# Recognition of a Paracoccus DUF4760 protein by a helical minibinder

The target was a DUF4760 domain-containing protein from Paracoccus gahaiensis, possibly just one domain of it.

Target sequence: MVALLIATVIYRWQKEIDRETALQIEFRRLCAEYIKAAKTAFFEQPFIGEESEVEKAKTFLSISTAEQHSYITRDQLFLIAPDHILELIRAHDNAFRHWKMAFSKEFESASDRRQQVRKFTSDLRNAELSMLEGMRSYQSLGRLSPSFWQRVKNGLYKR

Starting binder, 63 residues: MDPEFRRIRARLQRAVDRARRLYEEAEARGADNVEDLYEDYLDYVNLLDQHDEFSREYEELAA

The site combined a hydrophobic patch, formed by target F42, F43 and the loop residues F47 and I48, with charged surroundings: acidic E44 and basic K36, K39, R114, R118 and R125. The binder's first helix presented R7 and R11 to target E44. Its second helix laid L47, H51 and F54 against target F43, and turned E39, D40 and D43 toward target R118.

All structures and outcomes described here were computed, not measured. Each mutant was made from the best design so far and compared with it.

## 1. Y58->A/L61->W

For the Y58->A/L61->W mutant, the predicted binding affinity held steady. Near the end of the second helix, binder Y58 had rested on target K36, and alanine gave up that contact. Binder W61 reached target A32 and I35, where leucine had found no steady partner. The gain may have offset the loss. The starting design was retained.

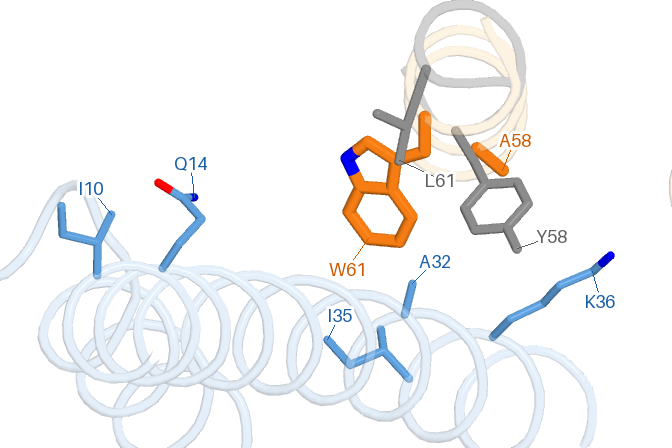
Y58->A/L61->W near target A32, I35 and K36, with old side chains gray, new ones orange and target residues blue. Only one of the repeated predictions is pictured each time, with dashes for its possible hydrogen bonds; the text counts only contacts that most of the models share.

## 2. D36->A/Y44->I

D36->A/Y44->I was predicted to improve binding. In the second helix, binder D36 had lain against target R114, which alanine only grazed. Binder I44 gave up the tyrosine's hydrogen bond to the backbone of target I48 but stayed against target F47, and binder L47 now reached that ring too. A compact hydrophobic side chain may have suited the loop better, although the pair did not separate the two effects. Both mutations were carried forward.

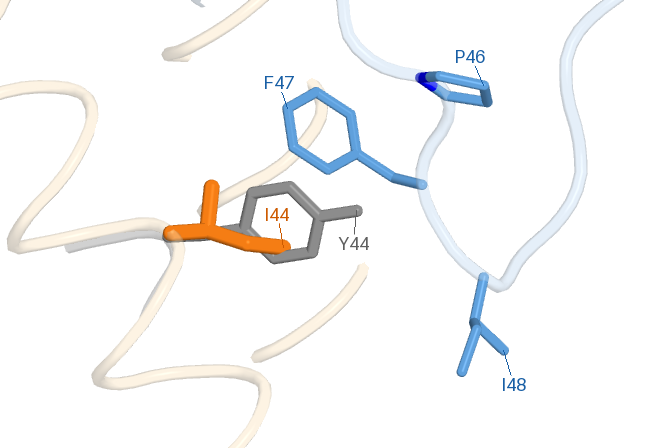
Y44->I beside target P46, F47 and I48.

## 3. Q50->E

In the model, the Q50->E mutant engaged the target more strongly than the best design so far. Binder E50, in the second helix, kept glutamine's contact with target F43 and added a salt bridge to target R125. Since the two side chains are nearly identical in shape, the new charge pair was the likely benefit. E50 was carried forward.

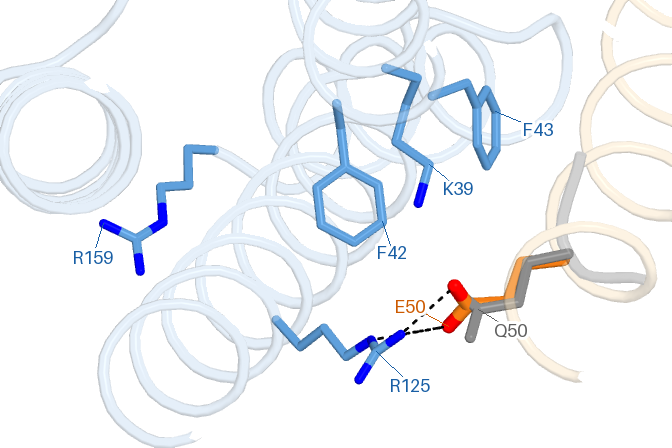
Q50->E near target F42, F43 and R125.

## 4. R11->K/I44->Y

The prediction for R11->K/I44->Y was weaker binding. Binder R11 had paired with target E44 and E51, hydrogen-bonded to the Q45 backbone and lain against F47. Lysine engaged only E44. The restored binder Y44 hydrogen-bonded to the backbone of target F47 and I48, but the binder shifted, and its L12 and A15 left target F47. The new hydrogen bonds apparently could not compensate, and the mutant was set aside.

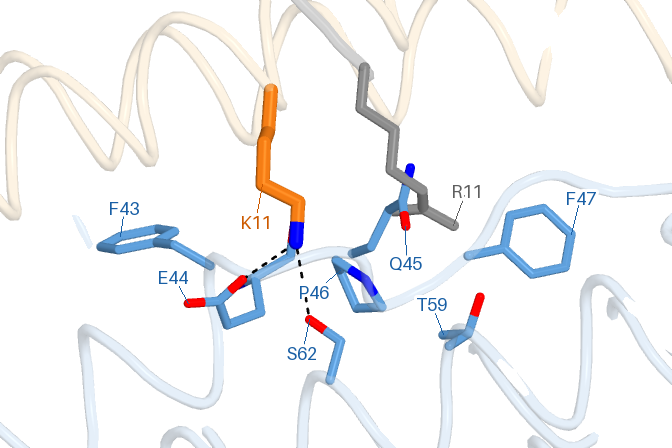
R11->K near target E44, Q45 and F47.

## 5. R11->K

For R11->K alone, the predicted affinity declined. Binder K11 retained contacts with target E44 and F47 and hydrogen-bonded to T59, but lost the Q45 backbone and E51. Binder L47 also left target F47. Charge alone seemed insufficient: arginine's flat guanidinium group can donate hydrogen bonds across a wider span than lysine's amine. R11 stayed.

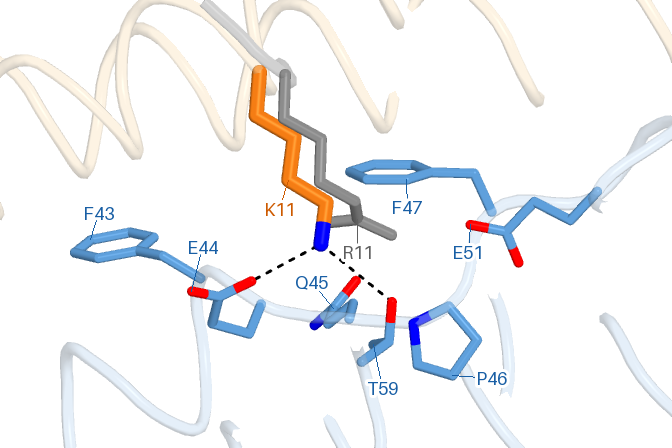
R11->K among target E44, Q45, F47, E51 and T59.

## 6. L47->F

L47->F was expected to impair binding severely. Binder L47 sat at the center of the hydrophobic patch, against target F42, F43, Q45 and F47. Phenylalanine preserved these contacts except the one with F43. A larger, rigid ring probably fitted this space less well than branched leucine, which was kept.

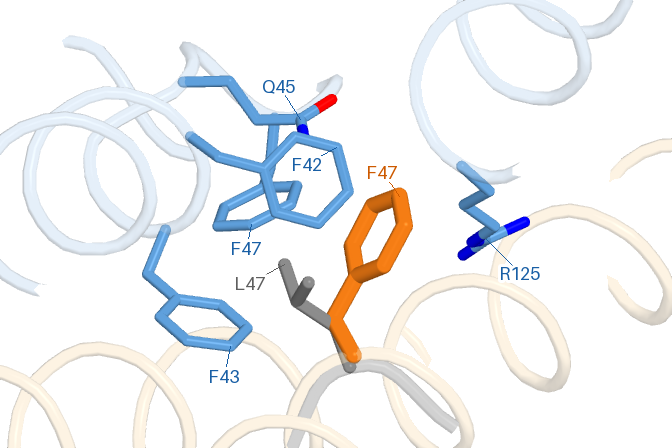
L47->F among target F42, F43, Q45 and F47.

## 7. D40->W

The D40->W mutant was predicted to engage the target far less strongly than the best design so far. Binder D40 had formed salt bridges with target R114 and R118. Tryptophan lay against target I48 instead, while binder I44 and L47 lost target F47. The bulky, neutral ring appeared both to forfeit the charge pairing and to disturb nearby packing. D40 stayed.

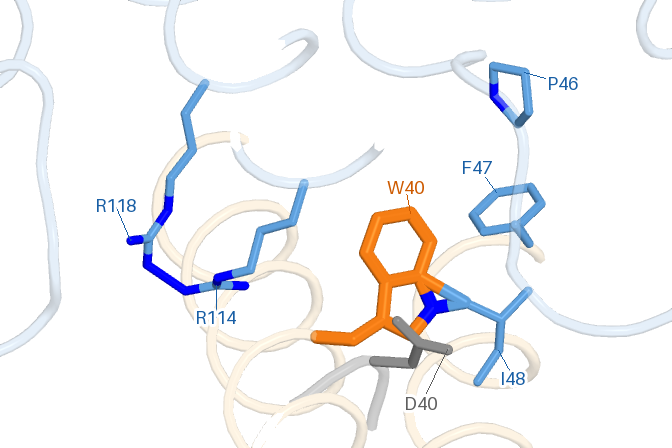
D40->W near target I48, R114 and R118.

## 8. I8->V/Y58->V

With I8->V/Y58->V, computed binding was much weaker. In the first helix, binder V8 touched target F43 in place of E44. Binder V58 kept target K36 but no longer reached A32, and binder I44 moved from target F47 to I48. These modest changes did not readily explain so large a decline, though valine's low helix propensity may have contributed. Neither mutation was kept.

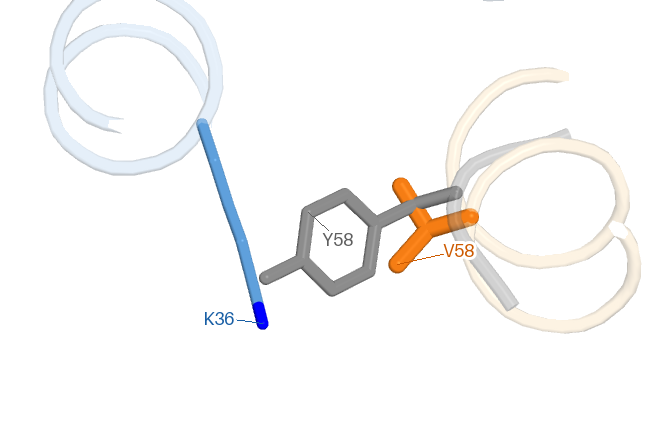
Y58->V beside target K36, with the old binder laid onto the new pose.

## 9. F5->I/R11->K/I44->V

For F5->I/R11->K/I44->V, the predicted affinity fell sharply. Binder I5 lost the phenylalanine's contact with target K36, K11 engaged only target E44, and V44 no longer reached target F47. The lysine had already been unfavorable alone, and shortening two hydrophobic side chains plausibly deepened the loss. The mutant was discarded.

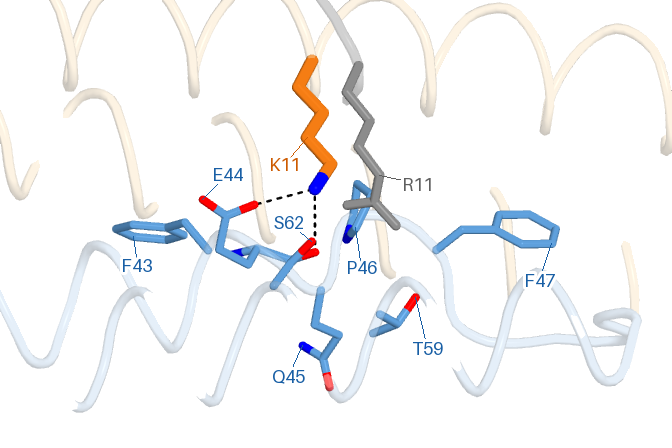
R11->K near target E44, Q45 and F47.

## 10. A36->V

A36->V made no appreciable difference to predicted binding. Binder V36 rested against target R114, which alanine had scarcely reached, suggesting that extra contact here was worth little. Elsewhere, the salt bridge between binder R11 and target E51 disappeared without evident cost. A36 was retained.

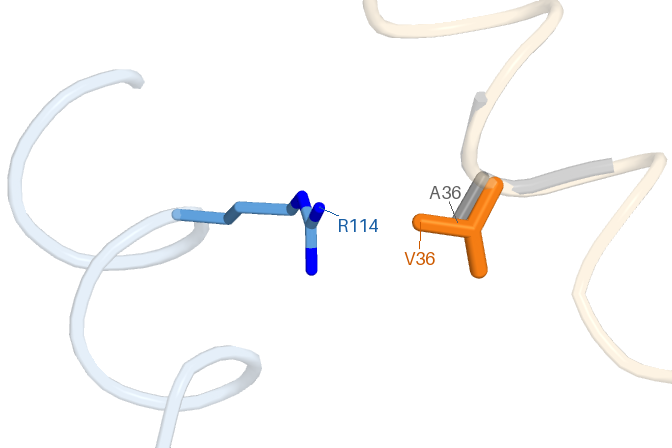
A36->V beside target R114.

## 11. D43->K/E50->Y

The D43->K/E50->Y mutant bound far less strongly in the model than the best design so far. Binder K43 lost the aspartate's salt bridge to target R118 and brought positive charge to a basic surface. Binder Y50 lay against target F42, F43 and R125 and hydrogen-bonded to E128, but could not form the R125 salt bridge. Lost charge complementarity was the likely cause, with each mutation's share unknown. Both acidic residues stayed.

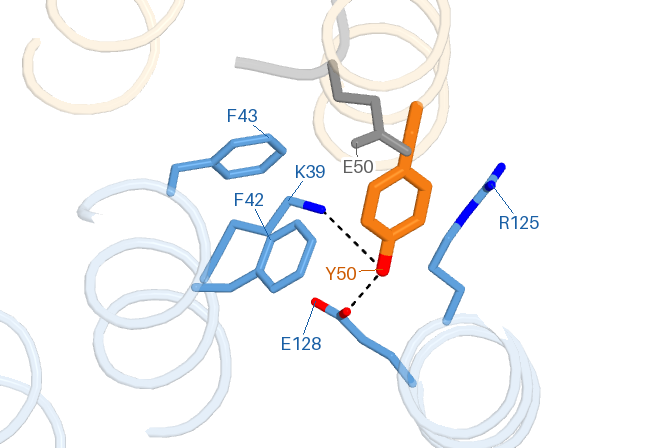
E50->Y near target F42, F43, R125 and E128.

## 12. R18->H

R18->H left predicted binding essentially unchanged. Binder R18, in the first helix, had leaned on target E50, whereas histidine hydrogen-bonded to the backbone of target G49. One peripheral contact seemed about as useful as the other, and the mutation was not adopted.

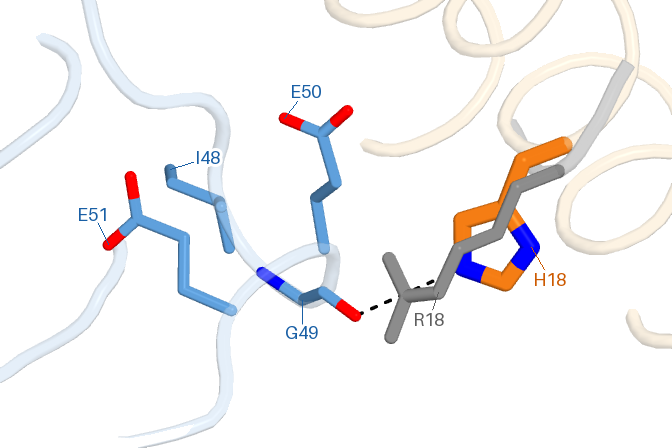
R18->H near target G49 and E50.

## 13. V16->I/A36->D

For V16->I/A36->D, the computed affinity stayed about level. Binder position 16 had no steady target contact with either residue. The restored binder D36 formed a salt bridge with target R114 to no clear advantage, perhaps because binder D40 already paired with that arginine. This indifference suggested that Y44->I had supplied the gain in mutant 2. Neither mutation was kept.

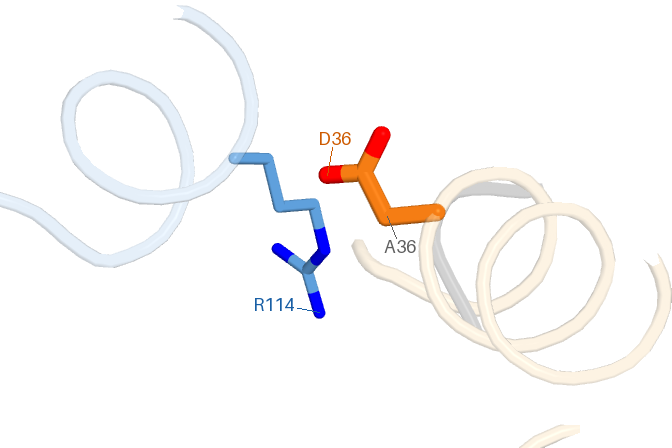
A36->D beside target R114.

## 14. F5->L/I8->T

F5->L/I8->T was predicted to impair binding greatly. Binder L5 left target K36 and only brushed T40. Binder T8 touched target F43 and hydrogen-bonded to E44, but offered less nonpolar surface than isoleucine. The start of the first helix may have needed larger hydrophobic side chains, though neither mutation was tested alone. F5 and I8 stayed.

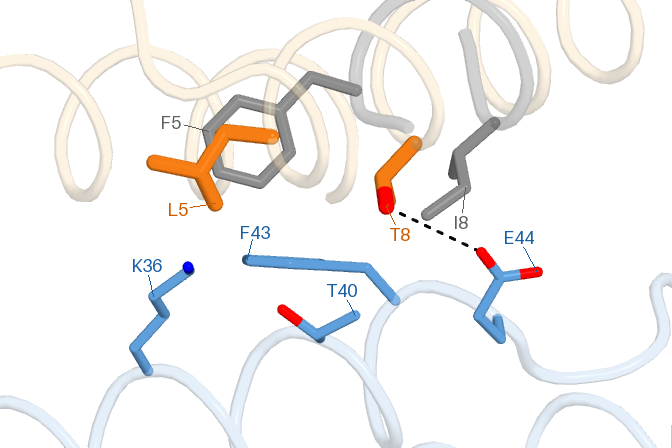
F5->L/I8->T near target K36, T40, F43 and E44.

## 15. E39->F/L47->A/Y58->F

The E39->F/L47->A/Y58->F mutant was modelled as binding less strongly than the best design so far. Binder F39 lost the glutamate's salt bridge to target R118. Binder A47 still touched target F47 but fell short of F42, F43 and Q45. Because binder F58 preserved the contacts with target A32 and K36, the other two mutations were the likelier causes. None was kept.

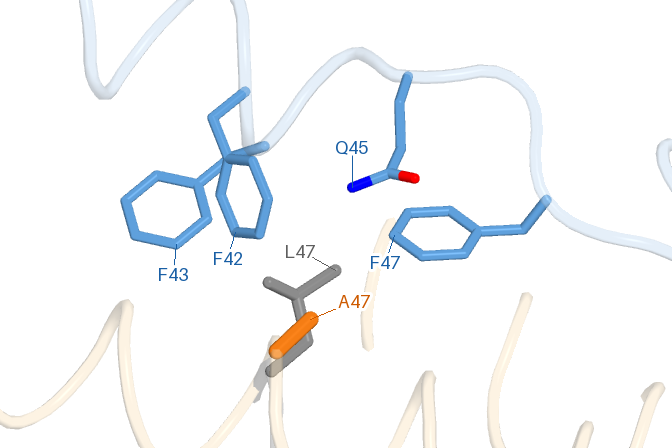
L47->A among target F42, F43, Q45 and F47.

## 16. A36->G/E50->F/Y58->H

The prediction for A36->G/E50->F/Y58->H was a large loss of affinity. Binder G36 hydrogen-bonded through its backbone to target R114, and H58 kept target A32 and K36 while adding a hydrogen bond to the A32 backbone. Binder F50 spread over target K39, F42, F43 and R125 but lost the salt bridge. As in mutant 11, broader aromatic contact may have been a poor exchange for charge, and glycine may also have loosened the helix. The mutant was set aside.

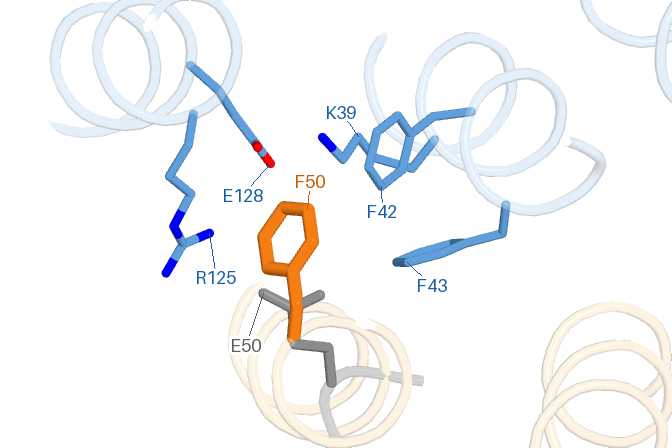
E50->F near target K39, F42, F43 and R125.

## 17. L37->S

For L37->S, the predicted affinity held steady. Binder L37, in the second helix, had only skimmed target R114, and serine made no lasting contact. The position probably contributed little to recognition, and leucine was retained.

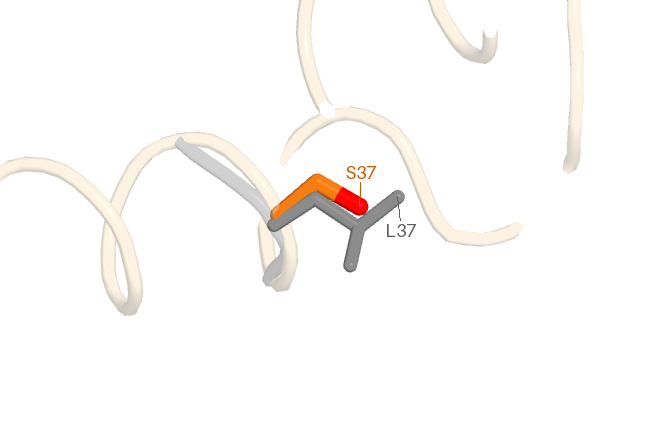
L37->S, with the old binder laid onto the new pose and no target residue close enough to be drawn.

## 18. A15->G/N46->Y/A62->T

A15->G/N46->Y/A62->T was predicted to improve binding. Binder G15 largely gave up alanine's contact with target F47. Binder Y46 lost asparagine's faint contact with target R125, and position 62 remained without a steady partner. Elsewhere, binder D40 and D43 settled against target I48, while L47 left target F47. A subtle repacking around the loop was possible, but the contacts did not explain the gain or single out a mutation. All three were carried forward.

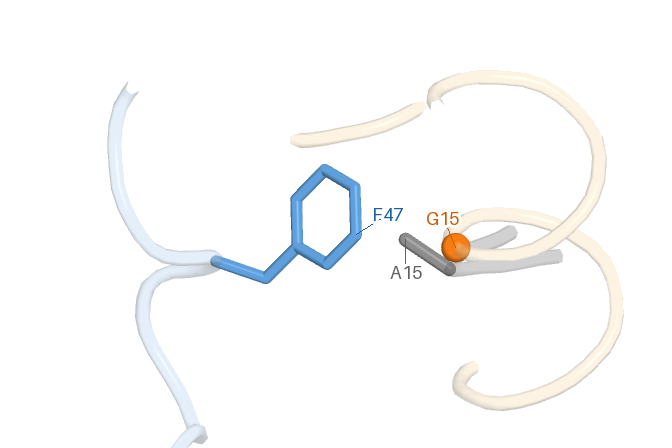
A15->G beside target F47.

## 19. D40->P/F54->Q

The D40->P/F54->Q mutant was expected to engage the target less strongly than the best design so far. Binder P40 lost the salt bridges to target R114 and R118, and proline tends to distort a helix. Binder Q54 stayed against target F43 and hydrogen-bonded to K39, but gave up I35. The binder shifted, parting its E39 from target R118 and its E50 from target R125. Disruption of this acidic face probably contributed, and neither mutation was kept.

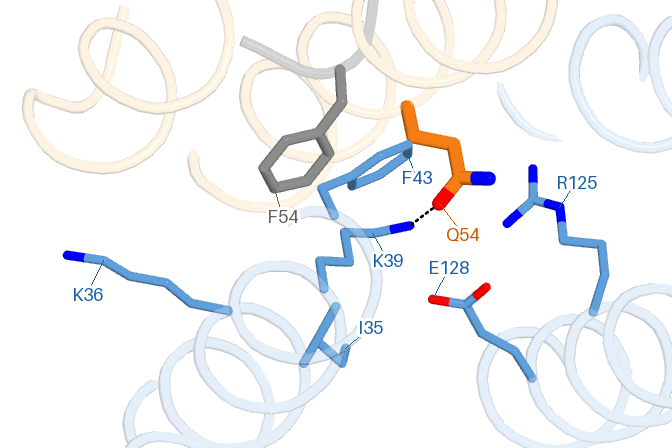
F54->Q near target I35, K39, F43 and R125.

## The final design and what the target wants

The best design overall was mutant 18, which differed from the start by A15->G/D36->A/Y44->I/N46->Y/Q50->E/A62->T. Its interface was modelled with confidence, and its predicted binding was far stronger than the starting design's.

Final sequence: MDPEFRRIRARLQRGVDRARRLYEEAEARGADNVEALYEDYLDIVYLLDEHDEFSREYEELTA

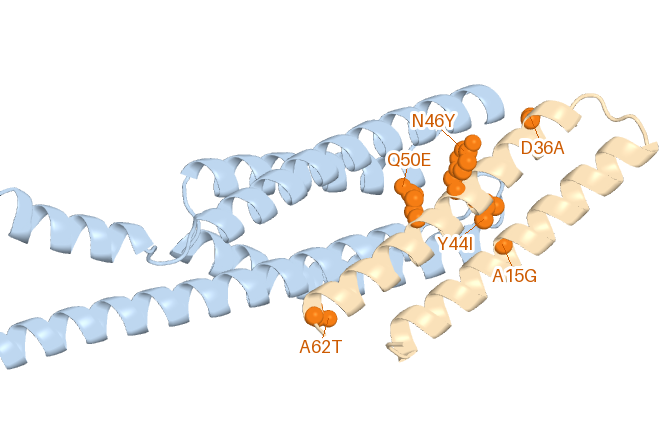
The final complex, with the target pale blue, the binder pale orange and side chains that differ from the start as orange spheres.

The predictions favored a closely fitted hydrophobic center on the binder: leucine at 47 against target F42 and F43, and isoleucine at 44 against target F47, with H51 and F54 also covering target F43. Binder F5 and I8 appeared worth preserving, although they were changed only in combination.

Around that center, the predictions favored complementary charge. Binder position 11 preferred arginine, reaching the backbone of target F43, E44 and Q45, while binder R7 paired with target E44. Acidic residues at binder 39, 40, 43 and 50 matched target R114, R118 and R125, with the clearest evidence at 40 and 50. Binder positions 16, 18, 36 and 37 tolerated substitution with little predicted effect.

The changes to avoid, by these predictions, were lysine at binder 11, phenylalanine at 47 and tryptophan at 40. Combinations that shrank the hydrophobic side chains, or put aromatic, basic or proline residues in place of the acids facing the target's arginines, also fared poorly.